# Reading a minibinder's interface with dihydrofolate reductase

The starting design was a helical, 79-residue minibinder set against a bacterial dihydrofolate reductase.

Target sequence: MCAIVAVDKNWAIGNKGKLLVSLPEDQKQNFRVKTMGHPVIYGRKTLDTFPGGRLLPGRENIILSRNRDLSVEGAKVMHSVGEVLEYTKKTPDEVFFIIGGAQIYEQFLPYCDTCIVSRIDAEYEADTYFPDLDNLKEWKGVMTEGPIESVKGVSFEIWTFRRDKRYKVHR

Starting binder: DKTFAEVMLEKMDDILKILDKDERKALKKVFKAFEKAVEENKGEPEKTRNKNLEDVFLSALEKLPKDEKDLMIDYYNAF

Computed backbone of the complex, before any changes:
């Protein structure tokens, strides 16, 4: 599994249920490019932010919700982390992307071998964070793209973090 | 706190700045339709206004070429 996320200098990802900043360059050049043609996993709260409930095109959308009556046209609804993990075993060579929100990142990070992290060269007011991978011994990161200058007046880099081979992915 | 209309207009402006000339031309029609709808719905209660604006946005998107439509969906669904 691969987590894909944008963070500020303090590993912040959100404030009051909203993104810290929307980066059109990151969306077009990173998120869309990396996830296109792959399954994406996200929570019901994230679906609720999509205009008209429109799914991400060209990707298998997998929605995690405890509501067993939830049905979403064109998506798979799953009700536990375990159900998702069993589903991923059917296609072991496929890369499943964890795209948020915060609870979904927290639940699935133990099962990720890779994190693609857009590192924004700014600090924002925040109440929600991704784990500080720079300070976790099991994760090793390198800058793979950037710096990229945004029309939003900030710059960012794309870092690829991989779980050190001495540490097991929880599966 | 930004209204739904303000967030949507900001995102439209953002994406237009990074697109090439042909992509930008296709998306300007969506932008104009949405701006018109913002003005027409100023007097509505917020819940009704946001629903009407969402419907105009999604309807305008269906008229775009597939690649431009998909990019707009991705950017508006960005986390």
């Amino acid at each position: 599994m691969c987590a894909i996320v944008a963070v500020d200098k303090n590993w912040a990802i959100g404030n009051k249920g909203k993104l810290l900043v929307s980066l059109p360059e990151d969306q077009k050049q990173n998120f869309r490019v990396k996830t296109m043609g792959h399954p994406v996993i996200y929570g019901r709260k994230t679906l609720d932010t999509f205009p008209g409930g429109r799914l991400l095109p060209g990707r298998e959308n997998i929605i995690l919700s405890r509501n067993r009556d939830l049905s979403v046209e064109g998506a798979k609804v799953m009700h536990s982390v375990g159900e998702v993990l069993e589903y991923t075993k059917k296609t072991p060579d496929e890369v499943f992307f964890i795209i948020g929100g915060a609870q979904i990142y927290e639940q699935f990070l133990p099962y990720c071998d890779t994190c693609i992290v857009s590192r924004i060269d700014a600090e924002y007011e925040a109440d929600t964070y991704f784990p500080d991978l720079d300070n976790l011994k099991e994760w090793k990161g390198v800058m793979t793209e950037g710096p990229i200058e945004s029309v939003k007046g900030v710059s960012f880099e794309i870092w690829t973090f991989r779980r050190d081979k001495r540490y097991k992915v929880h599966r | 706190d930004k209204t739904f209309a303000e967030v949507m207009l900001e995102k439209m402006d953002d994406i237009l700045k990074i697109l090439d000339k042909d992509e930008r031309k296709a998306l300007k029609k969506v932008f104009k339709a949405f701006e018109k709808a913002v003005e027409e719905n100023k007097g509505e209660p917020e819940k009704t206004r946001n629903k009407n604006l969402e419907d105009v946005f999604l309807s305008a998107l269906e008229k775009l070429p597939k690649d431009e439509k998909d990019l707009m969906i991705d950017y508006y669904n960005a986390f």

The binder's fourth helix lay against target Gln27, Arg32 and Pro57, and its tail reached target Phe50 and Ile99. Helix 3 covered the target loop from Pro51 to Arg54, while helix 1 met target Pro24, Lys28, Val151 and Lys152.

Each variant was compared with the parent sequence, meaning the best design up to that point. All structures and outcomes here were computed, and none was measured in an experiment.

## 1. E54L

E54L, in helix 3, left computed binding about the same, and the parent sequence was kept. Binder Glu54 had packed against target Pro51 and hydrogen-bonded to the backbone of Gly52. Leucine kept only the packing, which suggests that the hydrogen bond contributed little.

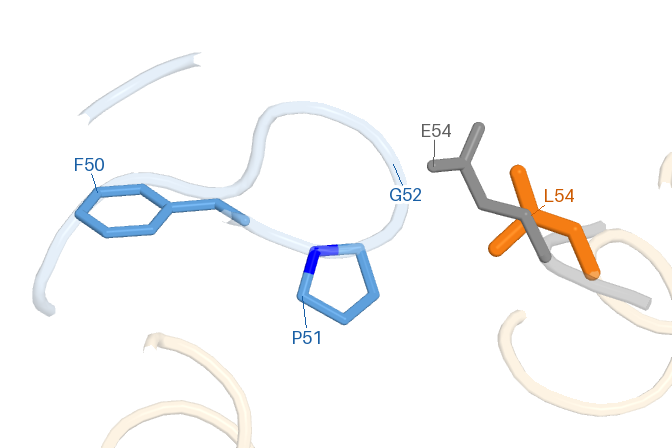
E54L beside target Phe50, Pro51 and Gly52, with the old side chain in gray, the new one in orange and target residues in blue. Here and below, any dashes link polar atoms that lie close in one sampled model; some don't hold up in repeat predictions, and the text doesn't count them.

## 2. F79R

With F79R, at the binder's C-terminus, computed binding went up, and the edit was carried forward. Phenylalanine had rested against target Thr46, Phe50 and Ile99, whereas arginine touched Thr49. Elsewhere, target Arg32 traded its salt bridge with binder Asp74 for bridges with Asp67 and Asp70, so the gain may reflect a wider adjustment of the interface.

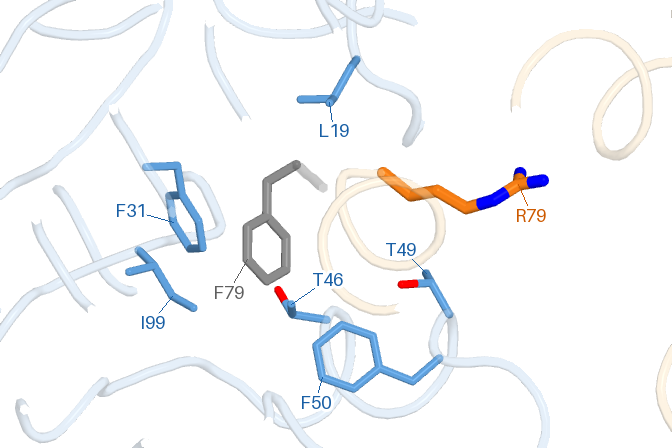
F79R among target Phe31, Thr46, Thr49, Phe50 and Ile99.

## 3. E62I

The E62I variant was predicted to bind far worse and was dropped. Binder Glu62, in helix 3, had formed a salt bridge with target Arg54, and with isoleucine there the binder could not be placed reliably. A hydrocarbon side chain cannot balance arginine's charge, a likely reason for the loss.

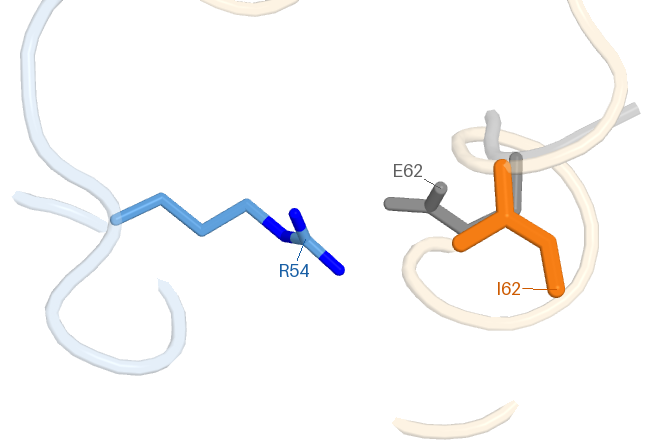
E62I overlaid on the parent's pose, next to target Arg54.

## 4. A78K

A78K, in the tail, also underperformed by a wide margin in silico. Binder Ala78 had sat against target Gln27, but the lysine variant gave no trustworthy arrangement of the complex. A long, charged side chain may be hard to accommodate in this spot.

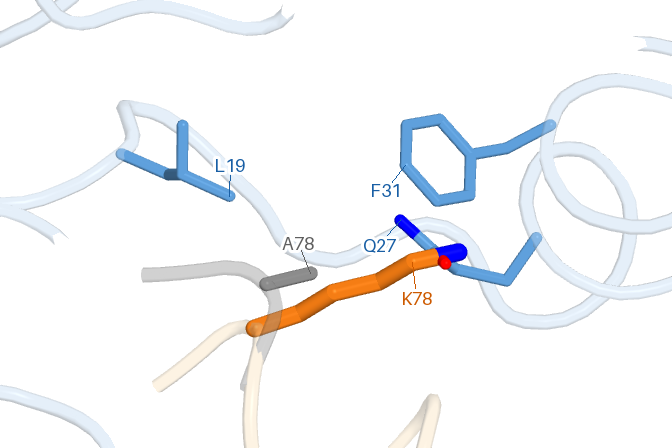
A78K overlaid on the parent's pose, with target Leu19, Gln27 and Phe31.

## 5. Y75L

Y75L, in helix 4, outperformed the parent sequence in silico and took its place. Tyrosine had contacted target Ser22, Leu23, Pro24 and Gln27, with a hydrogen bond to the Ser22 backbone. Leucine settled against target Gln27 and Lys28, while binder Phe57, Leu58 and Leu71 gained packing on target Pro51, Gly52 and Arg32, respectively. The smaller side chain may have let both helices seat better, outweighing salt bridges lost elsewhere.

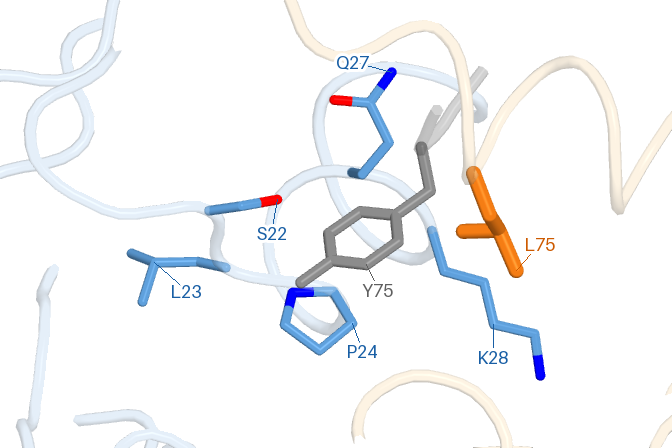
Y75L with target Ser22, Leu23, Pro24, Gln27 and Lys28.

## 6. E54H

Computed binding went down with E54H, so it was not kept. Histidine preserved the hydrogen bond to the backbone of target Gly52 and added packing there, while binder Arg79 lost a contact with target Val5. The local contacts do not explain the decline.

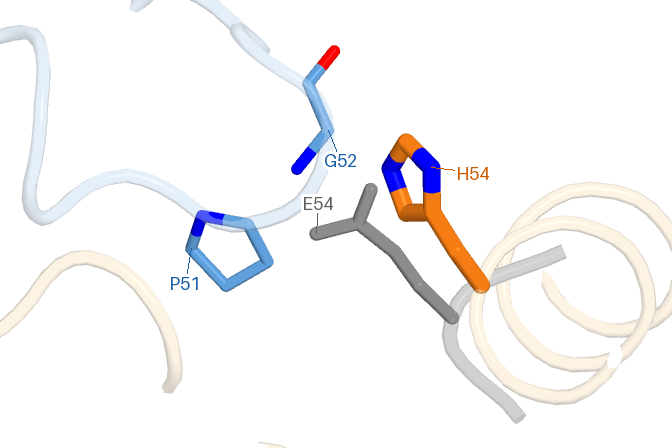
E54H beside target Pro51 and Gly52.

## 7. L71W

L71W, in helix 4, was predicted to bind far worse. Binder Leu71 had nestled against target Lys28 and Arg32, whose long side chains offer nonpolar surface below their charged tips. With tryptophan, the binder's placement became uncertain, perhaps because the double ring was too large for that space.

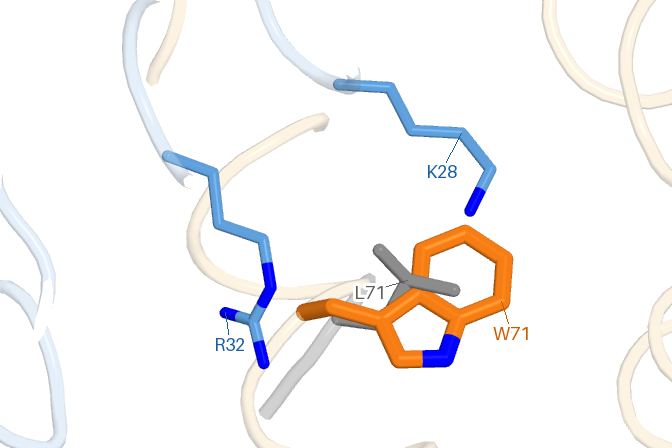
L71W with target Lys28 and Arg32.

## 8. L75V

L75V sent computed binding sharply down, and leucine stayed. Binder Leu75 had reached target Gln27 and Lys28, but valine made no consistent contact, and the packing of binder Phe57 on target Pro51 and of binder Leu58 on target Gly52 disappeared. Valine is shorter and less comfortable in a helix, and either property could have undone what leucine had gained over tyrosine.

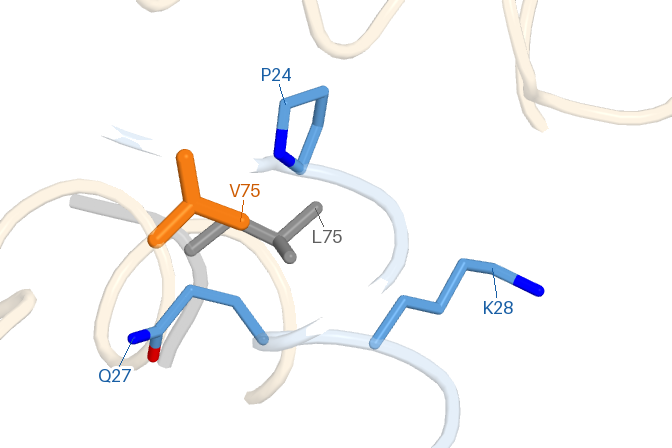
L75V near target Pro24, Gln27 and Lys28.

## 9. D74K

The D74K variant greatly underperformed the parent sequence in silico. Binder Asp74, in helix 4, had formed salt bridges with target Arg32 and Arg59, and its backbone had hydrogen-bonded to target Gln27. No dependable pose emerged with lysine, plausibly because it brought a positive charge to a pair of arginines.

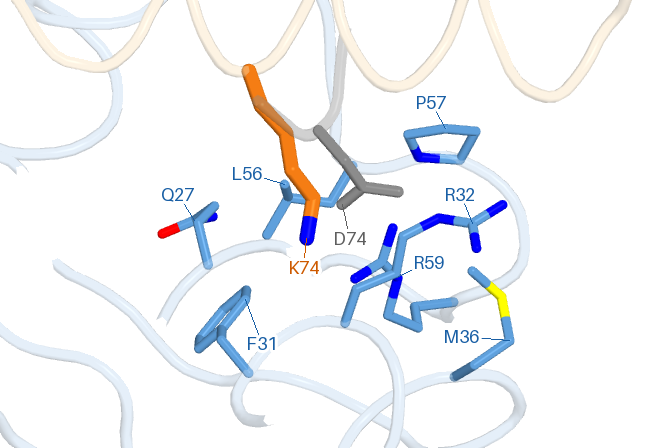
D74K overlaid on the parent's pose, among target Gln27, Arg32, Pro57 and Arg59.

## 10. D70M

D70M, also in helix 4, was predicted to bind worse and was set aside. Both aspartate and methionine lay against target Pro57, so the contacts offer no clear cause. One possibility is that a negative charge suits this arginine-rich part of the target even without a direct salt bridge.

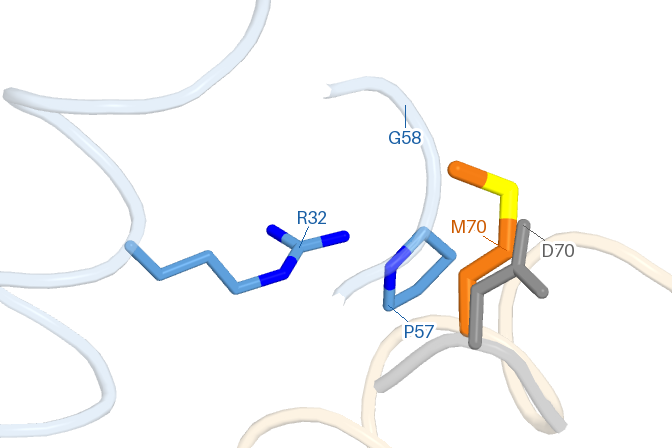
D70M near target Arg32, Pro57 and Gly58.

## 11. N77L

With N77L, just past helix 4, computed binding went down. Binder Asn77 had touched target Phe50 and Leu56 and made hydrogen bonds to target Gln27 and the backbone of Arg54. Leucine extended the packing to target Pro51 but lost those bonds, and helix 3 lost some contacts too. The extra nonpolar surface apparently did not repay these losses.

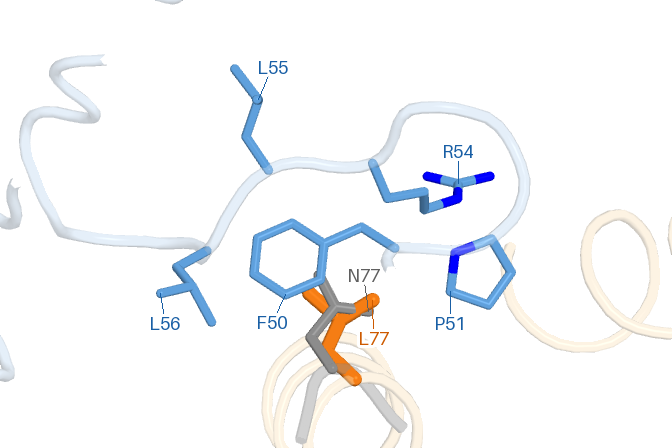
N77L among target Phe50, Pro51, Arg54 and Leu56.

## 12. E62D

E62D was predicted to bind better and joined the parent sequence. Aspartate kept the salt bridge to target Arg54 with a side chain one carbon shorter, while binder Ile73 lost contact with that arginine and binder Asn77 with target Leu56. Together with E62I, this suggests that the charge matters, although the contacts do not show why the shorter acid was favored.

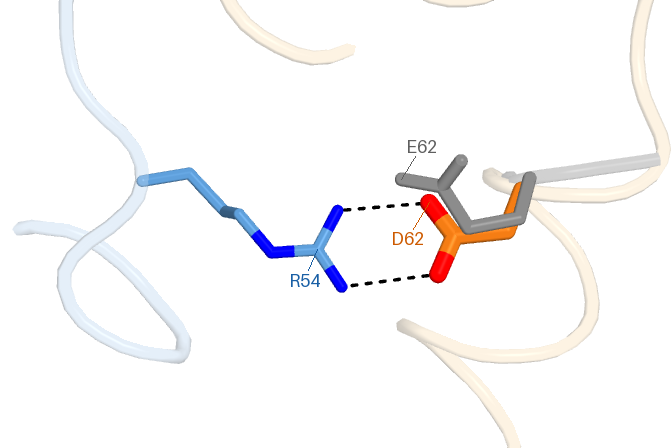
E62D next to target Arg54.

## 13. E54F

Computed binding went down steeply with E54F, which was discarded. In this parent, binder Glu54 only grazed target Pro51 and Gly52. Phenylalanine packed against both, but binder Leu58 came away from target Arg54. Since leucine had been tolerated in an earlier parent and histidine had not, rigid rings may fit poorly beside this loop.

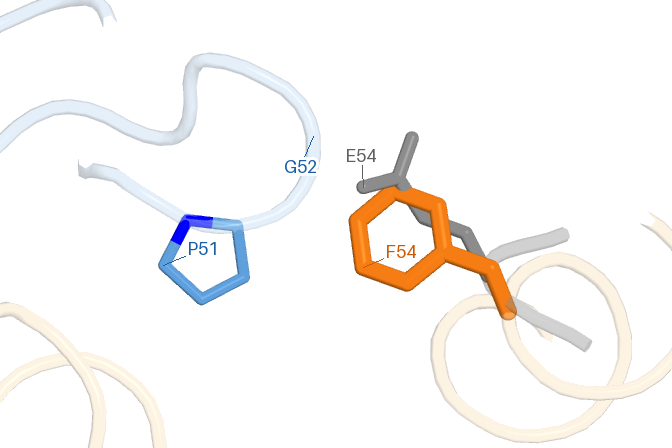
E54F beside target Pro51 and Gly52.

## 14. A78P

A78P performed about as well as the parent sequence in silico and was not adopted. Alanine had only brushed the target, whereas proline packed against target Leu19, Thr49 and Phe50. However, hydrogen bonds from binder Asp74 to target Gln27 and from binder Asn77 to target Arg54 were lost, so gains and losses may have cancelled.

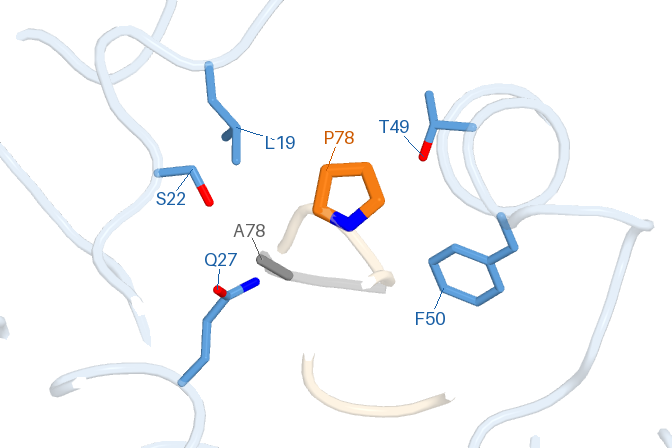
A78P among target Leu19, Ser22, Gln27, Thr49 and Phe50.

## 15. L58N

L58N, in helix 3, underperformed in silico. Leucine had covered target Gly52 and Arg54, while asparagine kept only the Arg54 contact and added hydrogen bonds to it. Polar groups must give up water to form such bonds, which may have made them a poor exchange for leucine's packing.

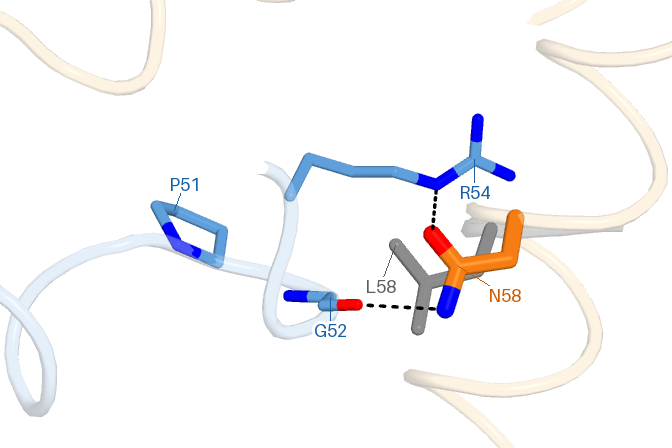
L58N with target Pro51, Gly52 and Arg54.

## 16. Y76F

Computed binding went up with Y76F, at the end of helix 4, and the edit was kept. It removed only a hydroxyl group, and both rings made no more than glancing contact with target Pro51. The contacts leave this improvement unexplained.

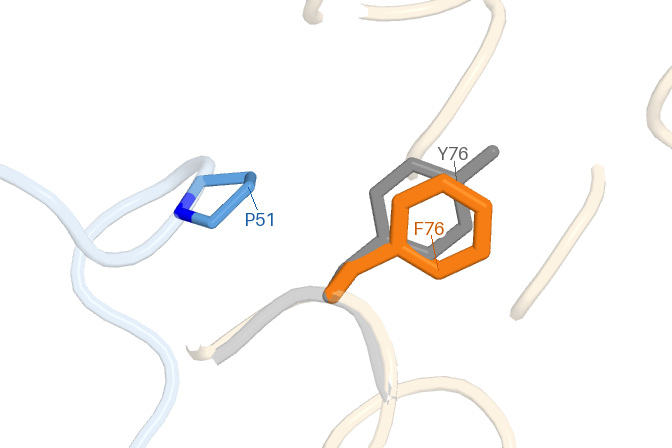
Y76F near target Pro51.

## The final design and what the target favors

The best design carried E62D+Y75L+Y76F+F79R. It was predicted to bind far better than the start, with a confidently modelled interface.

Final binder: DKTFAEVMLEKMDDILKILDKDERKALKKVFKAFEKAVEENKGEPEKTRNKNLEDVFLSALDKLPKDEKDLMIDLFNAR

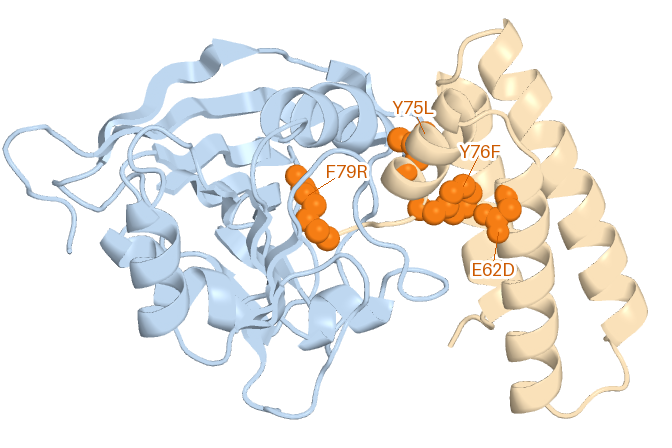
The final complex, with the target in pale blue, the binder in pale orange and the side chains of E62D+Y75L+Y76F+F79R as orange spheres.

The predictions favored acidic binder residues facing the target's arginines: Asp62 for target Arg54, and Asp74 for target Arg32 and Arg59. Aspartate was also preferred to methionine at binder position 70. Binder Asp14 and Glu23 paired with target Lys152 and Lys28, though neither was varied.

Around those charges, the predictions favored leucine at binder positions 58, 71 and 75, packed along the target's long polar side chains, and phenylalanine over tyrosine at 76. In the binder's tail they favored a hydrogen-bonding Asn77, a compact residue at 78, and Arg79, which in the final model paired with target Asp26 and lay against Phe31 and Ile99.

By the same predictions, a binder should avoid losing the negative charge at 62 or reversing it at 74, and should avoid aromatic rings at 54 or 71, valine at 75 and lysine at 78. Added contacts alone were a poor guide, since several variants touched more of the target at the edited position and were still predicted to bind worse.